# Exploring side-chain swaps in an antibody Fv against a MurR/RpiR regulator

The target is a MurR/RpiR family transcriptional regulator from Enterococcus, possibly a single domain of it.

Target sequence: MLFLTYDPQLNPTELEIYKYISHNIEKVPYMTIRELADEIHFSKTAIWRFCQKFECEGYTDFKFKLKNYLSERKKNSPTKIFR

Starting Fv, numbered sequentially along each chain: VH: QVQLVQSGAEVKKPGSSVKVSCKASGGTDDDDAFGWVRQAPGQGLEWVGSVVEEFDYTNYARKFQGRVTITADKSSNIAYMELTSLRFEDTAVYYCARLGLKFVRIGGRPVRLFKFVWGQGTTVTVSS VL: QSALTQPPSASGSPGQSVTISCTGTYNDFGRFNYVSWYQQHAGKVPKLMIFEDSNRPSGVPDRFSGSKSGNTASLTVSGLQAEDEADYYCSSRGRPPYSFVFGGGTKLTVL

The predicted pose of the binder on its target:
Amino acid sequence: MLFLTYDPQLNPTELEIYKYISHNIEKVPYMTIRELADEIHFSKTAIWRFCQKFECEGYTDFKFKLKNYLSERKKNSPTKIFR
Amino acid sequence: QVQLVQSGAEVKKPGSSVKVSCKASGGTDDDDAFGWVRQAPGQGLEWVGSVVEEFDYTNYARKFQGRVTITADKSSNIAYMELTSLRFEDTAVYYCARLGLKFVRIGGRPVRLFKFVWGQGTTVTVSS
Amino acid sequence: QSALTQPPSASGSPGQSVTISCTGTYNDFGRFNYVSWYQQHAGKVPKLMIFEDSNRPSGVPDRFSGSKSGNTASLTVSGLQAEDEADYYCSSRGRPPYSFVFGGGTKLTVL
Repeated sequence: MLFLTYDPQLNPTELEIYKYISHNIEKVPYMTIRELADEIHFSKTAIWRFCQKFECEGYTDFKFKLKNYLSERKKNSPTKIFR
Repeated sequence: QVQLVQSGAEVKKPGSSVKVSCKASGGTDDDDAFGWVRQAPGQGLEWVGSVVEEFDYTNYARKFQGRVTITADKSSNIAYMELTSLRFEDTAVYYCARLGLKFVRIGGRPVRLFKFVWGQGTTVTVSS
Repeated sequence: QSALTQPPSASGSPGQSVTISCTGTYNDFGRFNYVSWYQQHAGKVPKLMIFEDSNRPSGVPDRFSGSKSGNTASLTVSGLQAEDEADYYCSSRGRPPYSFVFGGGTKLTVL
């Protein structure tokens, strides 16, 4: 569920997008929607609509929330490095 | 900087239609939208709807569903709002806005801003 | 009727504080979030005063502050000045993406 507190009820296409993002969670925040679409072989529109299931306006909003989610996860990790 | 210029004032009869244009200058992101807000004389701001042209997405406020059509041409960066079956109550200033999600820093912390850049407004008068 | 409820008017004397409320209905907003406040002087386009509940854009005086708790957002104008006389609108996200809702507006009078 990433940064959601509930199950957004993904269809099979959206679940494929979710699986890629979950396995590449540190890379995706630095990808454009076009780069991601090319990588996973889905349309930009499919990715854009997927983001809206995560309470995001679009992909830019999704990347922002994903960066925050990763930042908070690292703060709570026992292996966090002081910088 | 984005600037918006709207078409001129319109005087229309009840039952007719109006189509207001809004041209944006400056760069736009794929996620950017054109939004429309109206304000009747002495009244508040009222959301009409928006379009995200890159993704062929529209939304209309329930009050306008069935009477409004919002379109945009990405190549010319012009949006249109058409309102049909005009009534006296449709007399208002119609604002277009360019809507974009931006991130600004407040005290070094990134904060989300859904930024509205407003057009000058187009007065539509419905009169017999 | 607006889905966001504001008092139709508010007033205060120079130097006082005034708070304007904005209340969303439970069933209309699974997303009473990203509350913004706009100031509108007569004949002018709206100006953003507060965004994302409590943040001020650059150039907005710090005597304007925003807060939100539950389904109620508040705009507080402290140190009231004559130029603060205007209409004030709250806004929140609507249900569909890229949609918004405005409150009915509050006319602020400086006595």

All structures and binding outcomes here are computed predictions, not measurements.

## Variant 1

With heavy-chain Y57->W and light-chain Y34->N, the binder is predicted to bind far less tightly. In the starting design, Y57 rests against target W48, and Y34 grazes target K65. The variant cannot be placed reliably on the target, so there are no new contacts to show which swap is responsible. The starting design remains the running best.

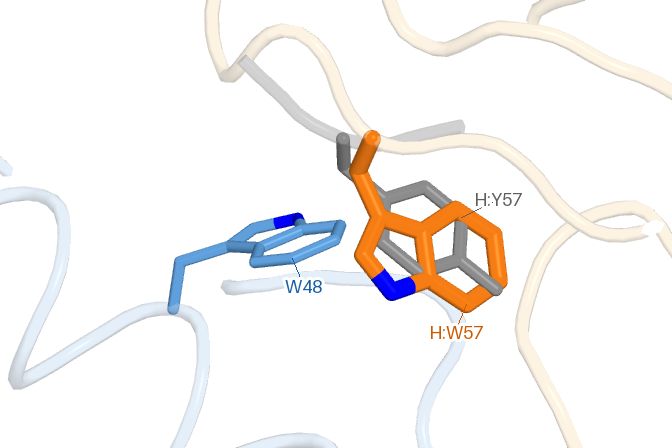
Heavy-chain Y57->W beside target W48, with the old side chain gray, the new one orange and the target blue. Here and below, any dashes link polar atoms that lie close in one sampled model; the text follows the consensus of the predictions, so the two can differ.

## Variant 2

Here is the call for heavy-chain D31->E, E53->P and P110->Q with light-chain Y98->K: predicted binding is up. D31 hydrogen-bonds only to target T60. The longer glutamate keeps that link, adds hydrogen bonds to target W48 and the Y59 backbone, and nestles against W48, G58 and Y59.

That reach plausibly explains the gain, though no swap is tested alone. P53 makes no lasting contact, Q110 only brushes target F64, and K98 loses the tyrosine's packing while keeping its backbone hydrogen bond to target E57. All four swaps carry forward.

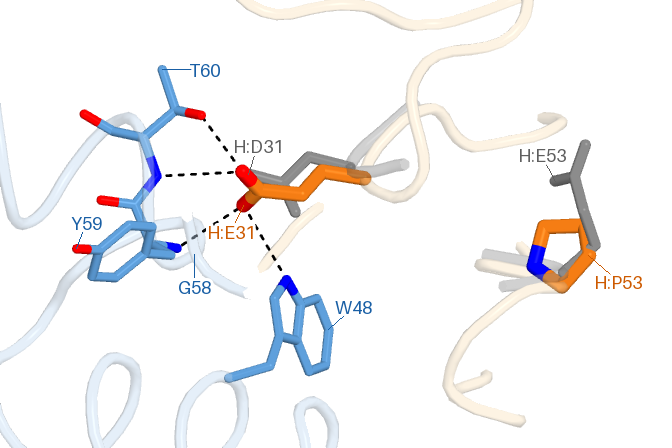
Heavy-chain D31->E and E53->P, with target W48, G58, Y59 and T60.

## Variant 3

In terms of predicted binding, heavy-chain K102->G and F114->W leave the binder about on par with the running best. Position 102 has no stable contact in either form, and tryptophan lies against target E57 as phenylalanine does. The larger ring finds no new partner, and neither swap is kept.

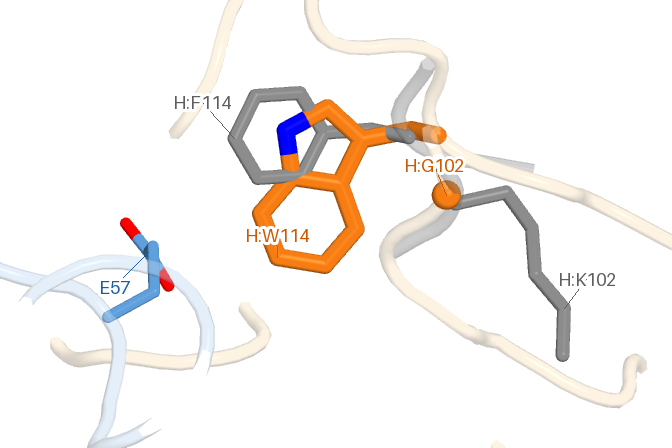
Heavy-chain F114->W and K102->G, with target E57.

## Variant 4

Next come heavy-chain F55->L and light-chain K98->G: modelled binding worsens. F55 lies across target K44, T45 and W48. Leucine loses the packing against T45, and its backbone hydrogen bond shifts from target R49 to T45. G98 lets go of target E57, while heavy-chain E31 loses its hydrogen bond to W48. Either swap could be costly, and both are dropped.

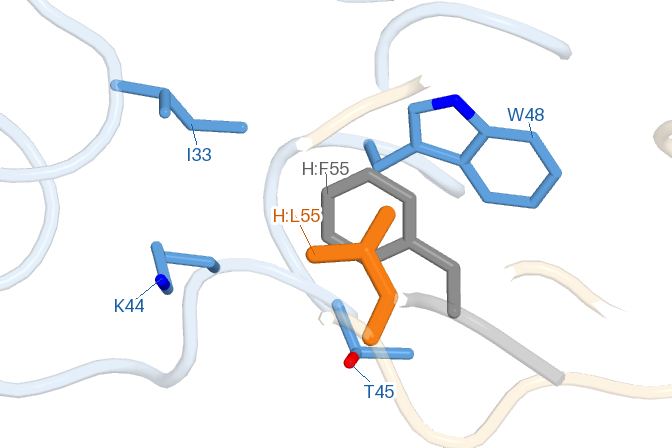
Heavy-chain F55->L among target I33, K44, T45 and W48.

## Variant 5

The computed affinity with heavy-chain E54->F and F114->A roughly equals that of the running best. F54 trades a salt bridge with target K44 for packing, and heavy-chain D30 also loses its bridge to K44. A114 no longer reaches target E57, and heavy-chain E31 parts from target W48. New packing by heavy-chain L101 against E57 and F103 against target D61 may compensate. The running best stands.

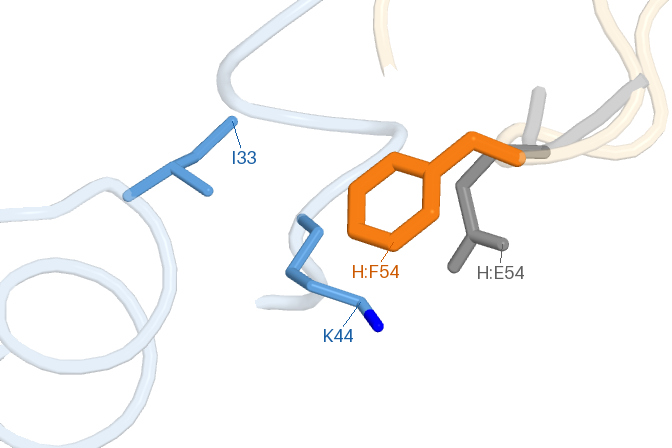
Heavy-chain E54->F near target I33 and K44.

## Variant 6

For the heavy-chain F55->L and Y57->K variant, the predicted strength of binding shrinks sharply. Leucine again gives up packing against target T45. K57 still meets target W48 but brings a positive charge near target R49, which probably repels it. Heavy-chain D30 also loses its salt bridge to target K44, and heavy-chain E31 its hold on W48. Both swaps are discarded.

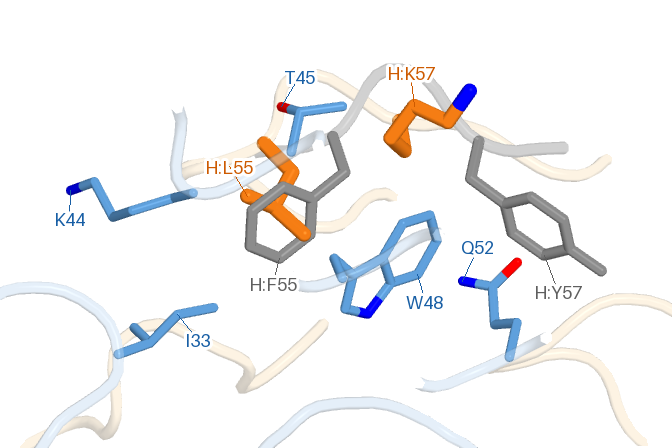
Heavy-chain F55->L and Y57->K, with target K44, T45, W48 and Q52.

## Variant 7

With heavy-chain G100->Q and Q110->T, the binder is expected to bind more tightly. Where Q110 only skims target F64, threonine settles against it, and its compact, methyl-bearing side chain may suit the aromatic ring better. Position 100 makes no lasting contact before or after, although replacing glycine could stiffen the CDR-H3 loop. Both swaps join the running best.

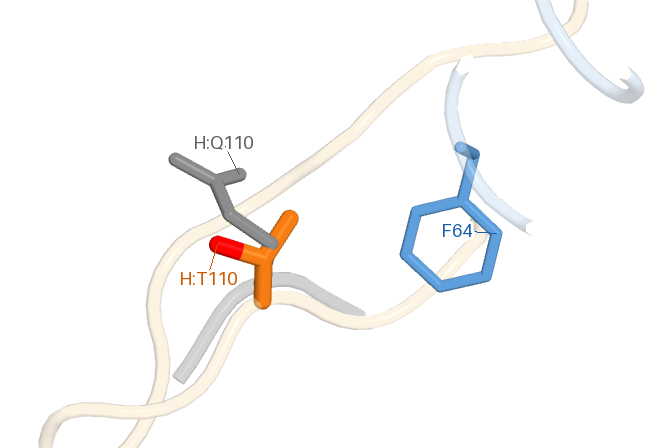
Heavy-chain Q110->T beside target F64.

## Variant 8

Here is the call for heavy-chain E31->I, F103->Y and R112->Y with light-chain P97->N: predicted binding is far down. No dependable bound structure emerges, so only the old contacts offer clues. Isoleucine cannot reproduce the side-chain hydrogen bonds of E31, and tyrosine cannot replace the salt bridge from R112 to target D61. Either loss could matter, as could the other swaps. None is kept.

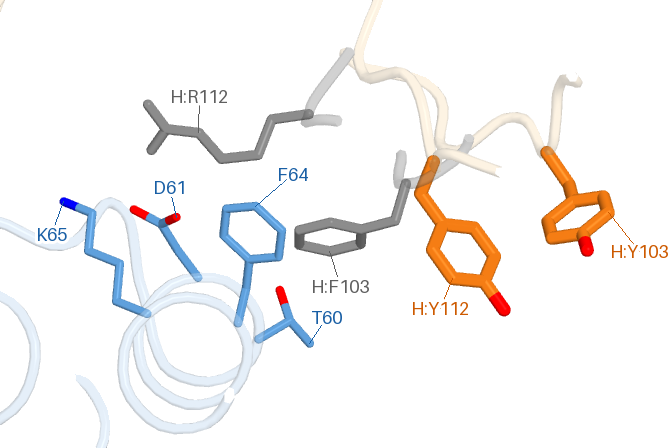
Heavy-chain R112->Y and F103->Y, overlaid on the earlier design's pose, with target T60, D61, F64 and K65.

## Variant 9

In terms of modelled binding, heavy-chain E31->G and light-chain R93->F make the binder far inferior to the running best. Glycine removes the whole network joining position 31 to target W48, G58, Y59 and T60. F93 still leans on target E57 but lacks the arginine's salt bridge. The lost glutamate network seems the likelier cause, though the swaps are not separated. Neither carries forward.

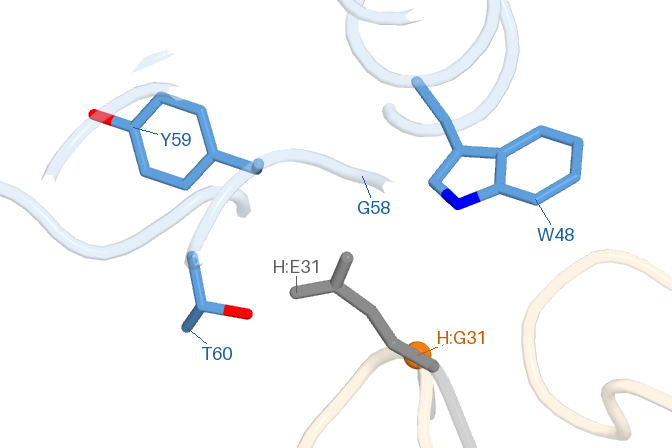
Heavy-chain E31->G facing target W48, G58, Y59 and T60.

## Variant 10

The swaps here are heavy-chain F103->Y and F114->Y: computed binding worsens. Both rings keep their partners, target T60 and F64 for position 103 and target E57 for 114, and Y103 adds a hydrogen bond to target D61. Heavy-chain L101 gains contact with E57 as light-chain P97 loses it. These contacts do not explain the decline, though burying hydroxyl groups can carry a cost. The running best is unchanged.

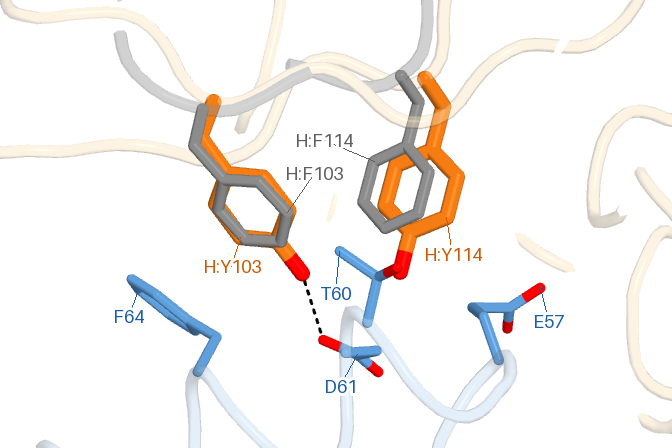
Heavy-chain F103->Y and F114->Y, with target E57, T60, D61 and F64.

## Variant 11

The predicted affinity conferred by heavy-chain V52->I and E54->D with light-chain R93->Q and P97->Q trails that of the running best. I52 still touches target W48, and D54 still pairs with target K44. Q93 replaces a salt bridge to target E57 with a hydrogen bond, while Q97 adds a hydrogen bond to the target C56 backbone. Heavy-chain E31 loses its bond to W48, perhaps because extra bulk at 52 nudges that ring. All four swaps are dropped.

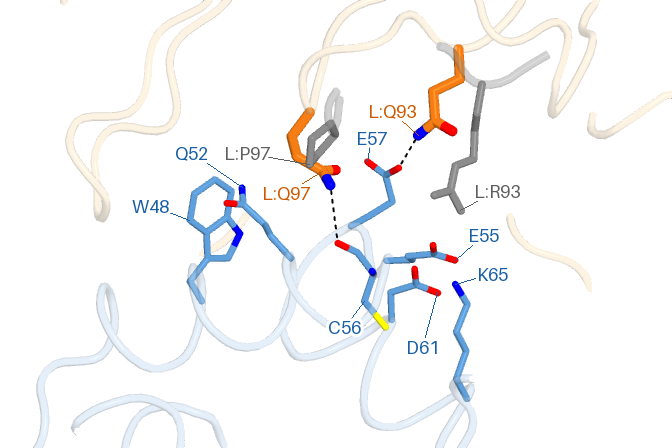
Light-chain P97->Q and R93->Q, with target Q52, C56, E57 and K65.

## Variant 12

For the heavy-chain V52->L and F114->N variant, the expected strength of binding shrinks. L52 stays against target W48, but heavy-chain E31 loses both its packing and its hydrogen bond there, again suggesting crowding. N114 hardly reaches target E57, and light-chain P97 shifts from E57 to W48. A new salt bridge from heavy-chain D30 to target R34 apparently cannot offset these changes. Neither swap is retained.

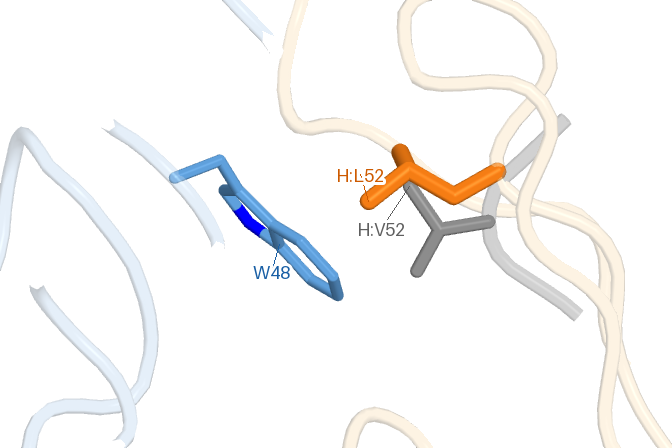
Heavy-chain V52->L beside target W48.

## Variant 13

With heavy-chain E31->D and V111->H, the binder is predicted to hold the target less tightly. Aspartate keeps hydrogen bonds to target W48 and T60, but loses the packing against W48 and Y59 and the bond to the Y59 backbone. Position 111 has no stable contact either way, which suggests that length matters at 31 even when charge is preserved. The running best stays.

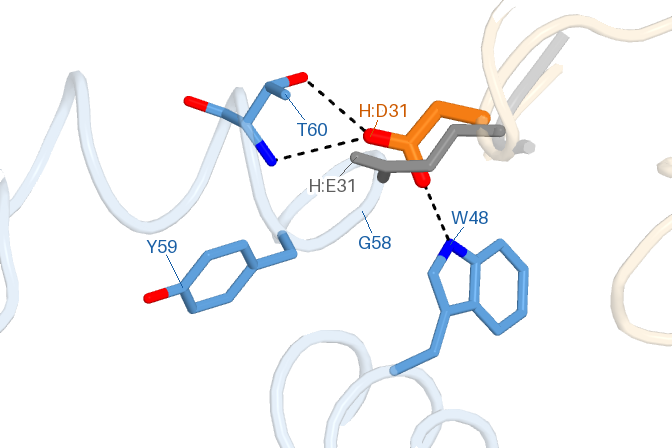
Heavy-chain E31->D facing target W48, G58, Y59 and T60.

## Variant 14

Here is the call for heavy-chain Y57->G and light-chain P97->K: modelled binding is essentially flat. G57 only grazes target W48, heavy-chain E31 loses its hydrogen bond there, and K97 leaves target Q52 and E57. Meanwhile, heavy-chain L101 gains contact with E57, and light-chain K98 moves its hydrogen bond from E57 to the target C56 backbone. Y57 and P97 thus look dispensable, at least together, but the swaps are not adopted.

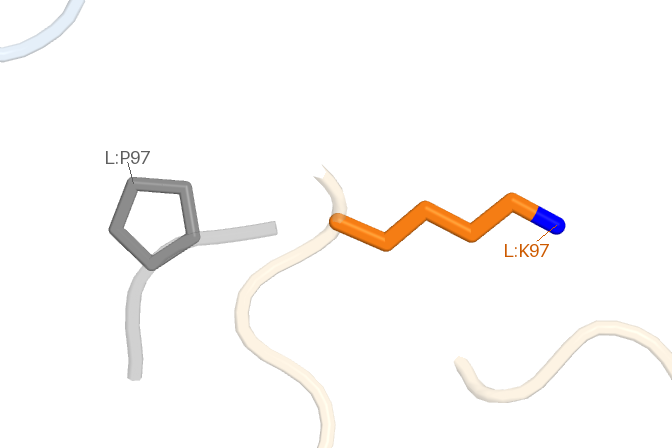
Light-chain P97->K, with the old binder overlaid on the new pose and no target residue near enough to draw.

## Variant 15

In terms of predicted binding, heavy-chain F55->D and T110->H make the binder far inferior to the running best. F55 covers target K44, T45 and W48, and T110 meets target F64. The variant's placement is too uncertain to read new contacts. A small, charged aspartate is probably a poor substitute for a broad nonpolar ring, though the histidine may contribute. Both are rejected.

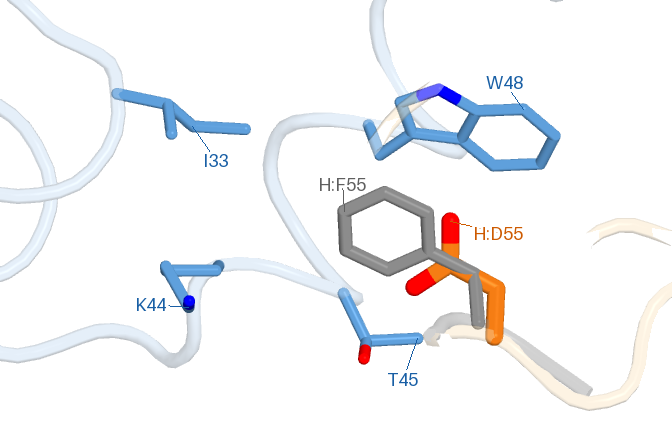
Heavy-chain F55->D, overlaid on the earlier design's pose, with target I33, K44, T45 and W48.

## Variant 16

Now consider heavy-chain F103->I and light-chain R93->L: computed binding improves. Isoleucine preserves the packing against target T60 and F64, and heavy-chain L101 now reaches T60 too. L93 gives up the salt bridge to target E57 but also removes a positive charge near target K65, while light-chain R31 takes over the pairing with E57. Closer packing, less repulsion or both may explain the gain. Both swaps carry forward.

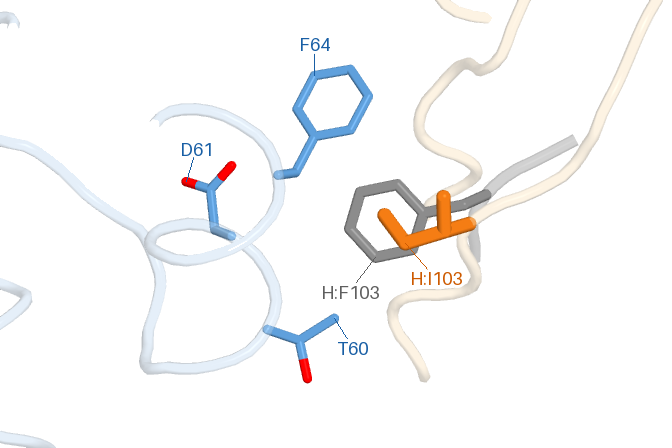
Heavy-chain F103->I near target T60, D61 and F64.

## Variant 17

The modelled affinity conferred by heavy-chain E31->D and L101->N with light-chain R31->N and L93->G falls far below that of the running best. The hydrogen bonds of heavy-chain E31 fade to glancing contacts, as does the packing of L101 against target T60 and D61. Light-chain N31 loses the salt bridge to target E57, and G93 makes no lasting contact. Weakening several anchors together probably explains the large drop, and nothing is kept.

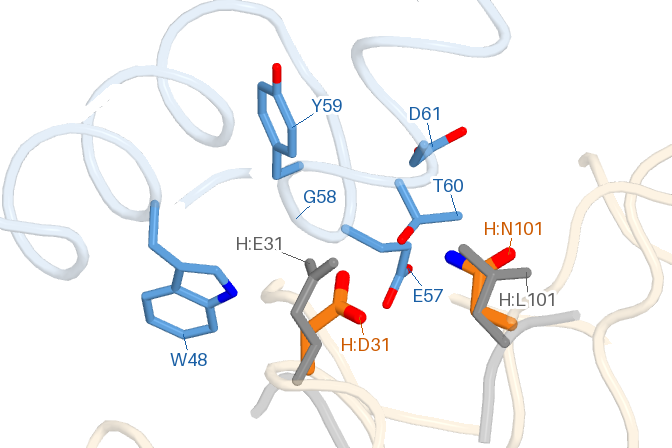
Heavy-chain E31->D and L101->N, with target W48, E57, Y59, T60 and D61.

## Variant 18

For the variant combining heavy-chain V52->Y, R112->Y and F114->K with light-chain R31->Y, the predicted strength of binding shrinks greatly. Target E57 gains hydrogen bonds from Y52 and Y112 and a salt bridge from K114. However, the bridges from R112 to target D61 and from light-chain R31 to E57 vanish, as does the hydrogen bond from heavy-chain E31 to target W48. The new polar contacts apparently cannot repay those losses, and the swaps are discarded.

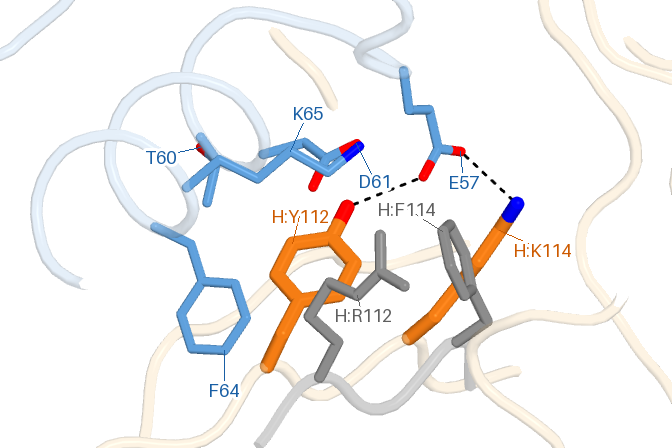
Heavy-chain R112->Y and F114->K, with target E57, T60, D61, F64 and K65.

## What this target wants from a binder

The overall best is variant 16, predicted to bind far better than the start. It carries heavy-chain D31->E, E53->P, G100->Q, F103->I and P110->T (by way of glutamine), plus light-chain R93->L and Y98->K.

Final sequence: VH: QVQLVQSGAEVKKPGSSVKVSCKASGGTDDEDAFGWVRQAPGQGLEWVGSVVPEFDYTNYARKFQGRVTITADKSSNIAYMELTSLRFEDTAVYYCARLQLKIVRIGGRTVRLFKFVWGQGTTVTVSS VL: QSALTQPPSASGSPGQSVTISCTGTYNDFGRFNYVSWYQQHAGKVPKLMIFEDSNRPSGVPDRFSGSKSGNTASLTVSGLQAEDEADYYCSSLGRPPKSFVFGGGTKLTVL

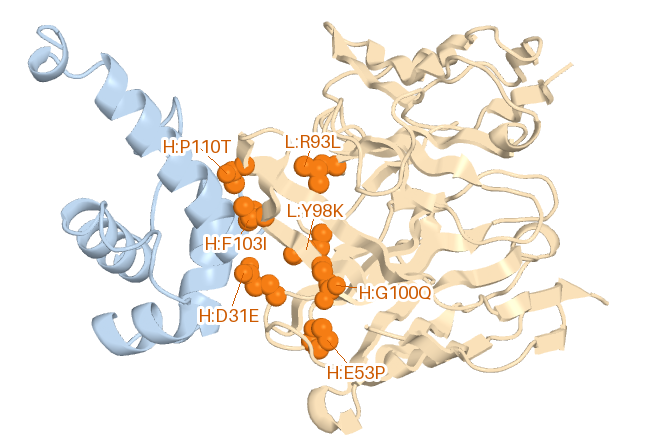
The whole final complex, with the target pale blue, the binder pale orange and side chains that differ from the start as orange spheres.

The predictions favor glutamate at heavy-chain 31, long enough to engage target W48, Y59 and T60 together. Around W48, they favor a small valine at heavy-chain 52 and phenylalanine at 55. Heavy-chain D30 and E54 pair with target K44, although those salt bridges appear replaceable.

Along target T60, D61 and F64, the favored heavy-chain set is aliphatic L101 and I103, compact T110 and positively charged R112. Target E57 appears best served by an arginine at light-chain 31, with leucine at light-chain 93. Heavy-chain 57 and 114 and light-chain 97 tolerate some replacements, depending on the accompanying swaps.

Because every variant combines swaps, these preferences are inferences. On the heavy chain, the predictions argue against shortening E31, enlarging V52, removing the F55 ring or the R112 charge, and placing tyrosine at 103. They also suggest avoiding additional positive charge near target R49 and K65.